Biochemist: The target is the chromosomal replication initiator DnaA C-terminal domain-containing protein from Parabacteroides merdae, possibly one domain of it.
Target sequence: MNDKLKVLLHAVAEVTNIDTATLRQHKSKTHKIAFAKHVFCYVGCIKLRFKQQDIGNYIGLSQSRVCQVTSRSNFMRVNNQGCKGICDEVLKVEERFEELSDEVRLGKVTL
Starting nanobody, numbered sequentially along the chain: QVQLQESGGGLVQAGGSLRLSCATSTHRSTSYVYAWFRQAPGKEREFVAVLNWDDGSTDYANSVKNRFTISRDNAKNTVYLQMNSLKPEDTAVYYCAARPGSRLPLNERLWYNWGQGTQVTVSS

The two are predicted to dock like this:
């Protein structure tokens, strides 16, 4: 069950440069760590369709907090022309998650 | 986290050659890929070349194909960009980038380890 969540956690850790143990701690001591957890929640819930409860249990957040932080607007960027796009961290995590999932399935990486 | 330091930029006449270097920190517990991007004044950062360190596979932007060569030196933990037949249009700040994995993405938004850049100026 948690194999995909473990892959996602490692993808987030690589993209945000925060170790996996820190991301799983109940308290997010810095804004950088909190944002990384929020990226985990967004990708896990919105892209990968995990239940909010399962996401929350994995990284030490309540289901209601996961629900609160997964609003798409929290991850949109405005460029100089007023256009919005999904933030780079979400794009990087989605790409790395897919790649890392394949590497694990093929036995090239052990997590 | 991989640390990257570019060098080798400078002023060169059109038609000339220049070799850029990107010294990398050597901590590789997994596969890594490296790229060169460049940014001319007033323009977006654009892809130049990419290399998979382990298998040696490469890809290039059409504008530099057959003129630029990306390579690596395992002993020196360094990635190179050999630039031949330089044109004024190649004038830009050149950035080295790195990411884990084996895919060769061209989109700058998919790269998260960057050097500080080195200036290349090609006079006409």
Every structure and binding effect discussed here is computed, not measured. The first step is Y112P, in CDR3. What does Y112 do beforehand?

Structural biologist: The binder's Y112 rests against V15 and K92 of the target, so its ring covers both a greasy side chain and the carbon chain of a lysine. With proline there, predicted affinity falls, and the starting design stays the reference. The model gives no reliable placement for P112, so its new contacts can't be read. A likely reason is the loss of the aromatic ring, since proline is much smaller and offers less surface to V15 and K92.

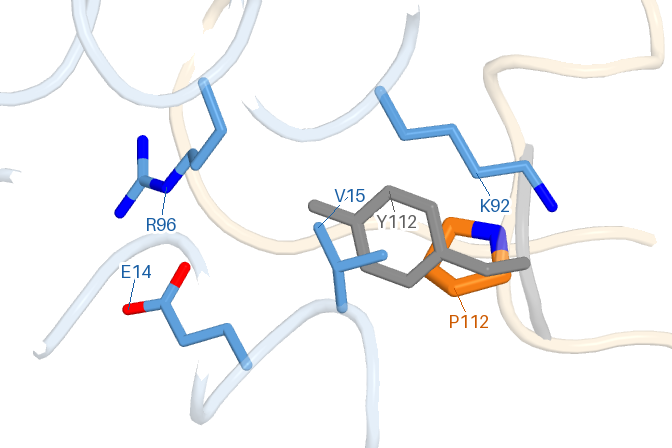
Y112P laid onto the earlier design's pose, near target residues E14, V15, K92 and R96; the old side chain is gray, the new one orange and the target's residues blue. Throughout, dashed lines are the polar contacts of just the one model drawn; a bond that most other predictions lack is treated as absent in the text.

Biochemist: The next step is R109N, also in CDR3 and on the same reference. What is the arginine touching?

Structural biologist: R109 lies along L91 of the target, using the carbon part of its long side chain. The modelled interaction gets weaker with asparagine, so R109 stays. N109 has no dependable position in the model. Asparagine is shorter, polar and uncharged, so it probably covers L91 less well.

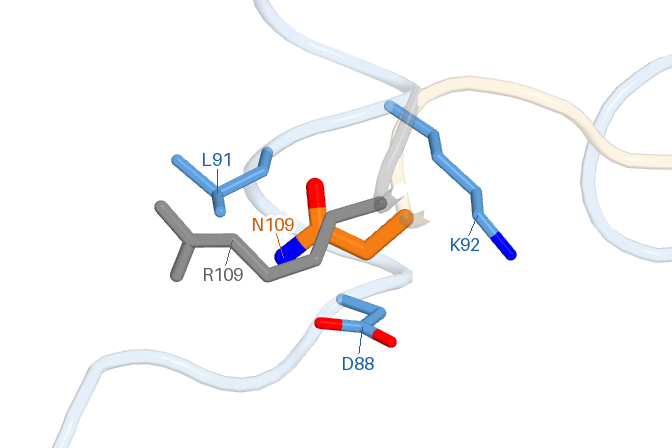
R109N laid onto the earlier design's pose, with target residues D88, L91 and K92.

Biochemist: Now four mutations together: R28T in CDR1, S57R in CDR2, and L106T and N107S in CDR3.

Structural biologist: None of the four original residues has a lasting contact with the target. Predicted affinity falls for the set, and the reference is unchanged. None of the new side chains can be placed with confidence. The contacts offer no explanation, and because the mutations arrive together, the fall can't be pinned on any one of them.

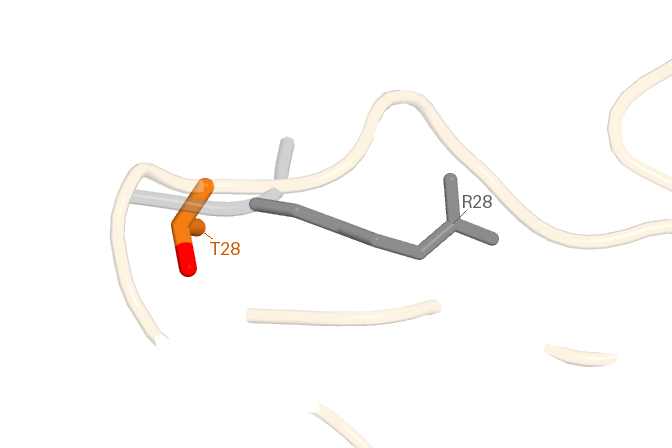
R28T laid onto the earlier design's pose, with no target residue close enough to be drawn.

Biochemist: L110F comes next, a single mutation in CDR3. What does the leucine contribute?

Structural biologist: L110 sits against L91 and E95 on one of the target's helices. L91 gives it a hydrophobic partner, and it also covers part of E95. Phenylalanine keeps the greasy character but is bulkier. The prediction moves down, and L110 remains. The model is unsure where F110 goes, so a clash can't be claimed; the extra size may simply suit this spot poorly.

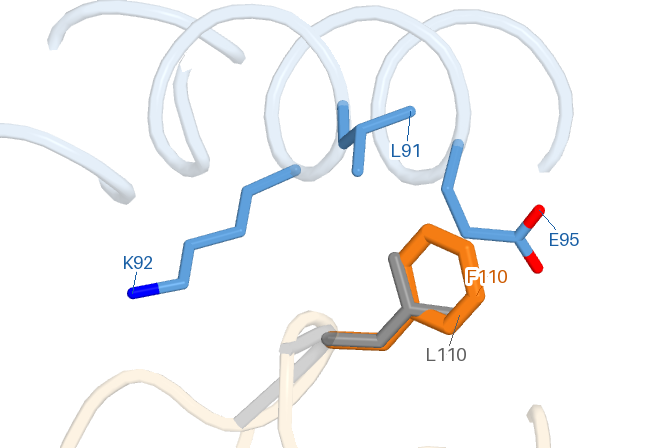
L110F laid onto the earlier design's pose, with target residues L91, K92 and E95.

Biochemist: What about R103L? It replaces a charged CDR3 residue with a greasy one of moderate size.

Structural biologist: R103 is in the middle of an acidic patch. Its side chain forms salt bridges with the target's E95, E98 and D102 and lies against E98 and E99, while its backbone hydrogen-bonds to E99. With leucine, the modelled interaction weakens, and the reference keeps R103. No confident contacts are available for L103. Leucine has no charge to offer those acids, which is the likeliest cause.

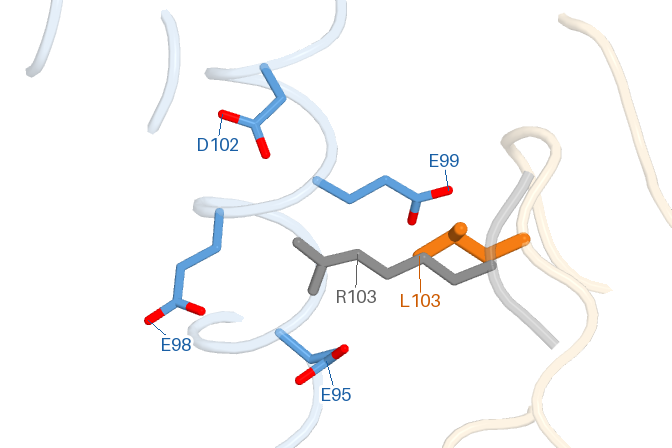
R103L, with target residues E95, E98, E99 and D102.

Biochemist: The next step combines P100L, R103E, R109L and L110I, all in CDR3.

Structural biologist: P100 touches E14 and R96 of the target. R103 holds the acidic patch as before, R109 covers L91, and L110 rests on L91 and E95. Together, the four mutations lower the predicted affinity, and none is kept. The new residues have no trustworthy placement. R103E puts a negative charge among negative charges, which plausibly hurts, but its share can't be separated from that of the other three.

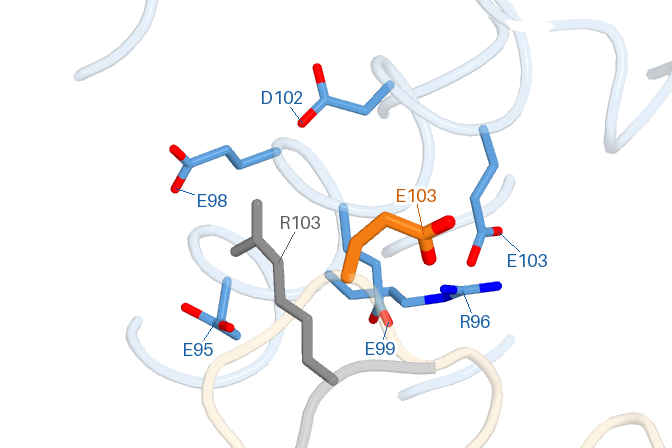
R103E laid onto the earlier design's pose, with target residues E95, R96, E98, E99, D102 and E103.

Biochemist: Then D54S, a single mutation in CDR2.

Structural biologist: D54 makes no lasting contact with the target. Predicted affinity rises, so D54S enters the reference. S54 makes no lasting contact either, so the contacts don't explain the gain. One tentative thought is that removing a negative charge eases long-range repulsion from a target surface rich in glutamate and aspartate.

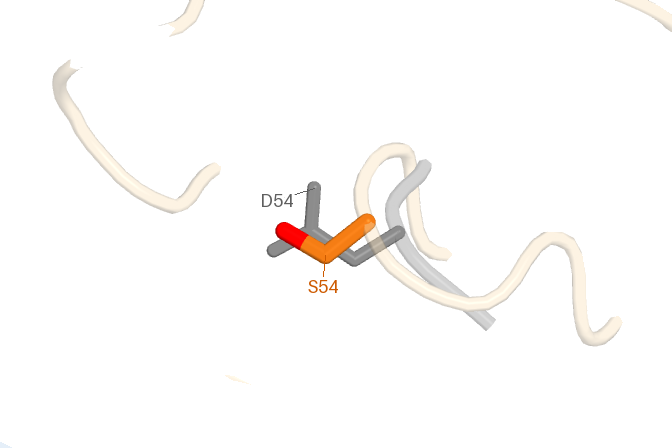
D54S, with no target residue close enough to be drawn.

Biochemist: On the reference with S54, the next set is P100L, G101A, S102V and R103Y, a run of neighbours in CDR3.

Structural biologist: In this reference, P100 lies against R96, and G101 makes only slight contact with R96, E99 and E103. The backbone of S102 hydrogen-bonds to E99. R103 bridges to E95 and D102, rests on E99 and also hydrogen-bonds to it through its backbone. The set brings a large fall in predicted affinity, and the reference stands. The model can't settle the new side chains. Tyrosine lacks arginine's positive charge, which may be part of the problem, but four changes at once leave the blame shared.

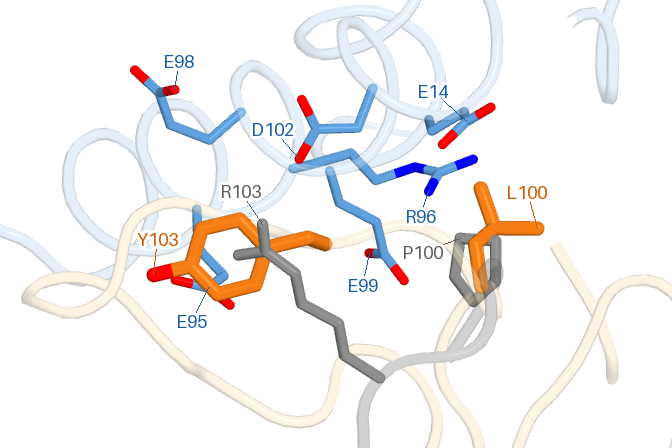
R103Y and P100L laid onto the earlier design's pose, with target residues E14, E95, R96, E98, E99 and D102.

Biochemist: W111Y is next, one aromatic residue for another in CDR3.

Structural biologist: W111 only grazes K92 of the target. Even so, the modelled interaction becomes much weaker with tyrosine, and W111 stays in the reference. Y111 has no reliable pose. So slight a contact doesn't account for so large a drop, and the cause is left open.

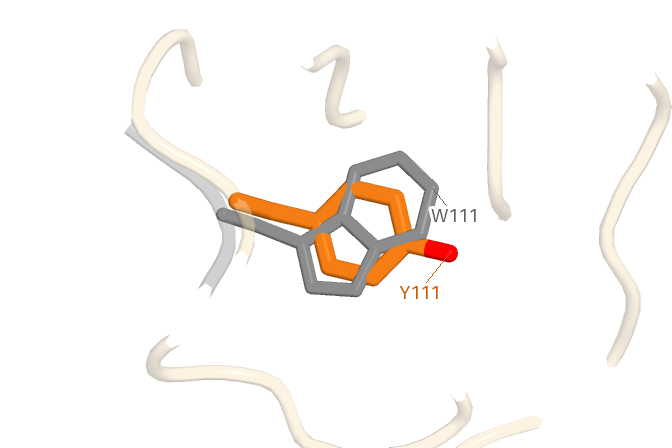
W111Y laid onto the earlier design's pose, with no target residue close enough to be drawn.

Biochemist: Another CDR3 group follows: P100Y, G101Y, R103H and L110Y.

Structural biologist: The old residues are P100 against R96, G101 in light contact with R96, E99 and E103, R103 bridging to E95 and D102, and L110 resting on L91 and E95. With all four replaced, predicted affinity drops steeply, and nothing is carried forward. No new contacts can be read with confidence. Three tyrosines add a lot of bulk, and histidine is a weaker source of positive charge than arginine. Either could matter, and the step doesn't tell them apart.

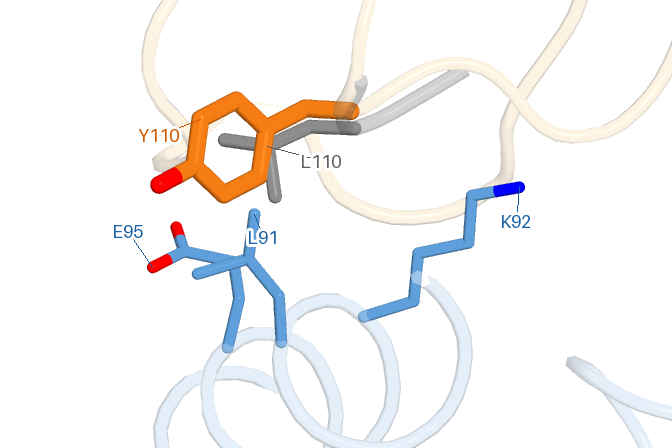
L110Y laid onto the earlier design's pose, with target residues L91, K92 and E95.

Biochemist: Now R99Y, alone, near the start of CDR3's contact region.

Structural biologist: R99 forms a salt bridge with E99 of the target; the shared number is a coincidence. Tyrosine brings a large loss in predicted affinity, and R99 remains. The placement of Y99 is too uncertain to describe. The probable reason is charge: tyrosine is neutral and can't replace the salt bridge to E99.

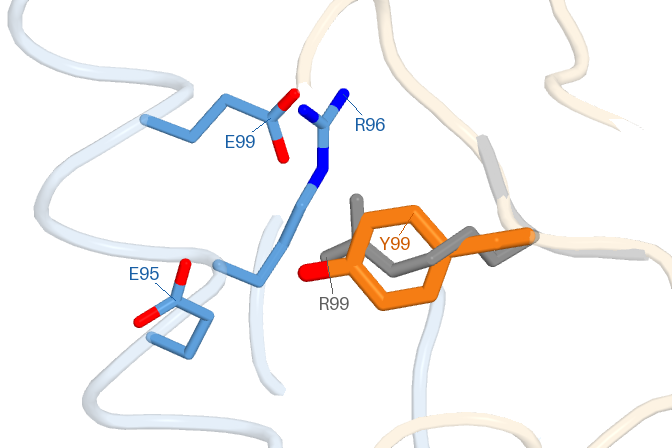
R99Y laid onto the earlier design's pose, with target residues E95, R96 and E99.

Biochemist: The same position again, this time R99K.

Structural biologist: The starting point is the same salt bridge between R99 and the target's E99. With lysine, the modelled interaction gets stronger, and the reference now carries R99K alongside D54S. K99 keeps the salt bridge to E99. That preserved positive charge fits the tolerance for lysine, but the contacts don't show why it should score above arginine.

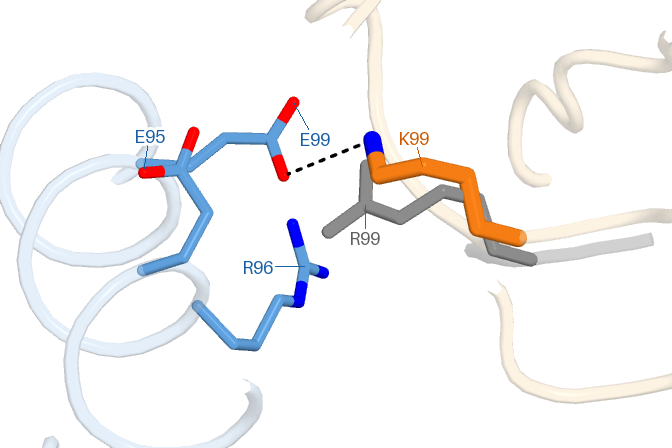
R99K, with target residues E95, R96 and E99.

Biochemist: On that updated reference, the next mutation is R103N.

Structural biologist: R103 bridges to E95 and D102, lies against E98 and E99, and hydrogen-bonds to E99 through its backbone. Asparagine costs a great deal of predicted affinity, so R103 is retained. N103 can't be positioned reliably. Asparagine is polar but carries no charge and is shorter, so polarity alone probably can't stand in for arginine among these acids.

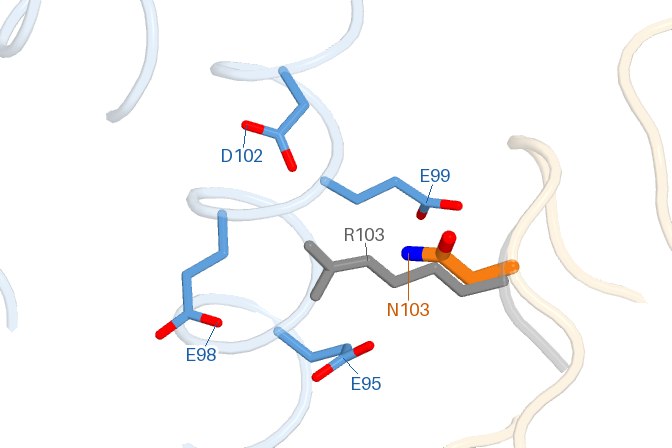
R103N laid onto the earlier design's pose, with target residues E95, E98, E99 and D102.

Biochemist: Then G101N, S102H, L110D and Y112Q together.

Structural biologist: G101 brushes R96, E99 and E103, and the backbone of S102 hydrogen-bonds to E99. L110 covers L91 and E95, while Y112 covers V15 and K92. The combined change sharply weakens the modelled interaction, and the reference holds. None of the replacements has a confident position. L110D sets a negative charge near L91 and E95, a poor match on both counts, but the others may contribute just as much.

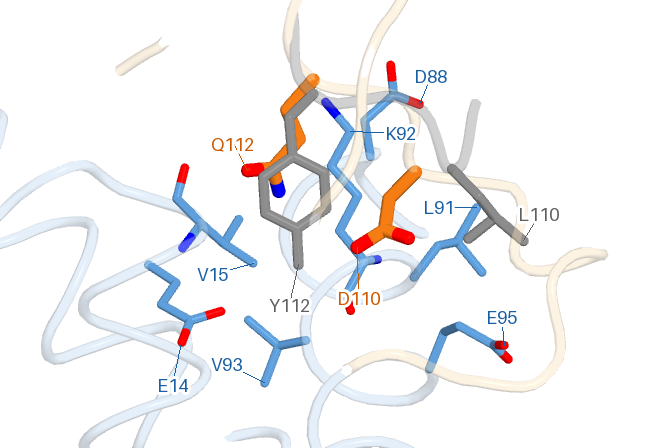
Y112Q and L110D laid onto the earlier design's pose, with target residues E14, V15, D88, L91, K92, V93 and E95.

Biochemist: Next come G101S, S102Y, R103Y and L110N, again all in CDR3.

Structural biologist: These positions have the roles just described: light contact from G101, a backbone hydrogen bond from S102 to E99, charge pairing from R103 to E95 and D102, and cover from L110 over L91 and E95. Predicted affinity falls heavily, and none of the set is adopted. The new contacts are unresolved. The set removes both the arginine's charge and the leucine's greasy surface, a plausible joint cause that can't be divided.

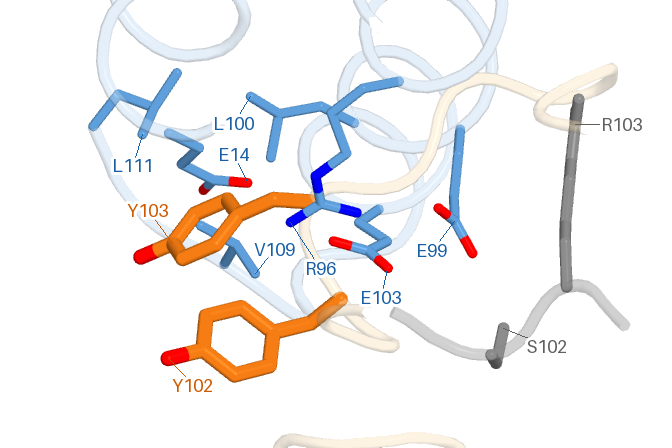
R103Y and S102Y laid onto the earlier design's pose, with target residues E14, R96, E99, L100, E103, V109 and L111.

Biochemist: L110G isolates one of those positions. What happens when the side chain is all but removed?

Structural biologist: L110 is still resting on L91 and E95 beforehand. Glycine produces a large drop in predicted affinity, and the leucine stays. G110 has no dependable pose. Glycine has no side chain to cover L91, so lost hydrophobic contact is the simplest reading.

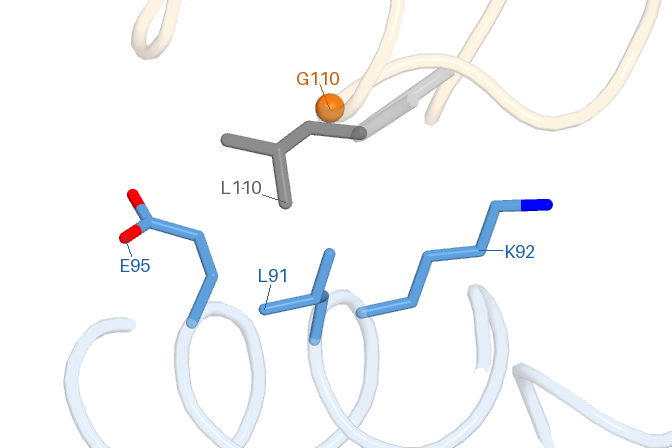
L110G laid onto the earlier design's pose, with target residues L91, K92 and E95.

Biochemist: The following step spans two loops: N52L and S54D in CDR2, S102R and L106R in CDR3. S54D restores the aspartate of the starting design.

Structural biologist: Only S102 touches the target beforehand, through its backbone hydrogen bond to E99. The set lowers the predicted affinity, and the reference keeps N52, S54, S102 and L106. Here the contacts can be read: R102 keeps the backbone hydrogen bond but brings its positive charge near the target's K108, while L52, D54 and R106 make no lasting contact. Repulsion between R102 and K108 may contribute, though the step doesn't isolate it.

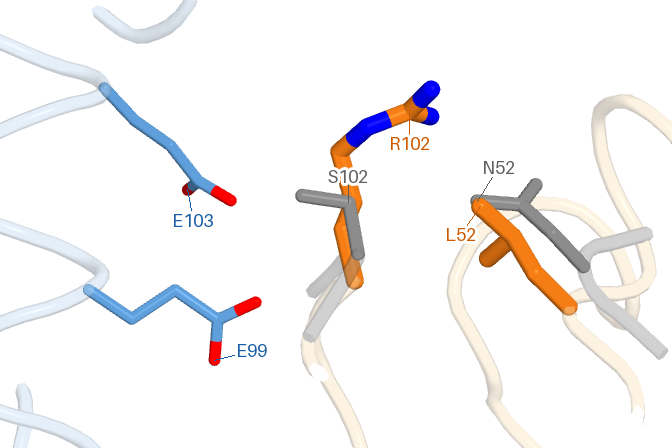
S102R and N52L, with target residues E99 and E103.

Biochemist: Now T30S and S31T in CDR1, with L106T and W111Y in CDR3.

Structural biologist: T30, S31 and L106 have no lasting target contact, and W111 forms a backbone hydrogen bond to K92. Predicted affinity rises, and all four mutations join the reference. S30, T31 and T106 still make no lasting contact, and Y111 only skims K92. The contacts don't explain the gain, since one of them actually shrinks. W111Y fared badly alone on an earlier reference, so its effect seems to depend on its surroundings, and the credit here belongs to the set.

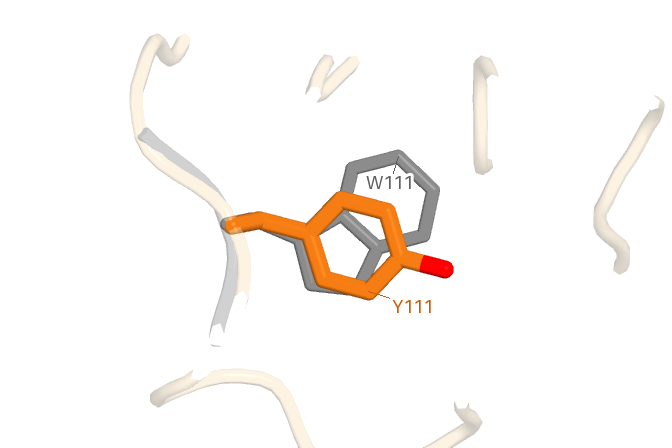
W111Y, with no target residue close enough to be drawn.

Biochemist: That is the last step. Which design is the overall best?

Structural biologist: It is the current reference, carrying D54S, R99K, T30S, S31T, L106T and W111Y. Its predicted affinity is far above that of the starting design, though confidence in the modelled interface is only moderate.
Final design: QVQLQESGGGLVQAGGSLRLSCATSTHRSSTYVYAWFRQAPGKEREFVAVLNWSDGSTDYANSVKNRFTISRDNAKNTVYLQMNSLKPEDTAVYYCAAKPGSRLPTNERLYYNWGQGTQVTVSS

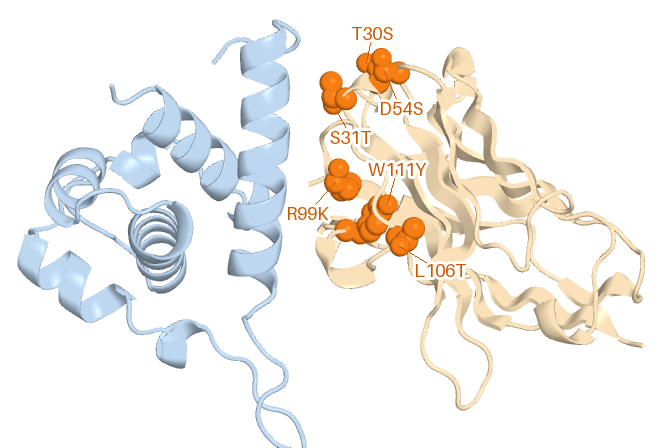
The whole final complex, with the target pale blue, the binder pale orange, and the side chains that differ from the start shown as orange spheres.

Biochemist: So what does this target want from a binder?

Structural biologist: The predictions favor positive charge facing the target's acidic helix. R103 is the clearest case: in the final model it bridges to E95, E98 and D102, and leucine or asparagine alone lowers the prediction. Glutamate, tyrosine and histidine appear only in sets that fall. Position 99 also wants a positive charge, with lysine favored over arginine and tyrosine strongly disfavored.

Beside that patch, the predictions favor a medium-sized greasy side chain at 110, over L91 and E95. Phenylalanine and glycine each do worse there on their own. Y112 is best kept as an aromatic residue against E14, V15 and K92; proline alone is unfavorable, and glutamine falls only within a set. R109 is worth keeping too. In the final model it covers L91, bridges to D88 and hydrogen-bonds to the backbone of I86, which may outweigh its closeness to the positively charged R77.

Biochemist: And the less certain positions?

Structural biologist: P100, G101 and S102 are best left alone, but with doubt, because their replacements were only ever tried in groups. S102 contributes a backbone hydrogen bond to E99, and a positive side chain there may meet K108. Q1 touches N17 but is never varied. Away from the contacts, serine is favored over aspartate at 54, for reasons the model doesn't show. W111Y is favored only in company with T30S, S31T and L106T. The main things to avoid are neutral or negative replacements for the positive charges at 99 and 103, and a side chain at 110 that is much larger or smaller than leucine.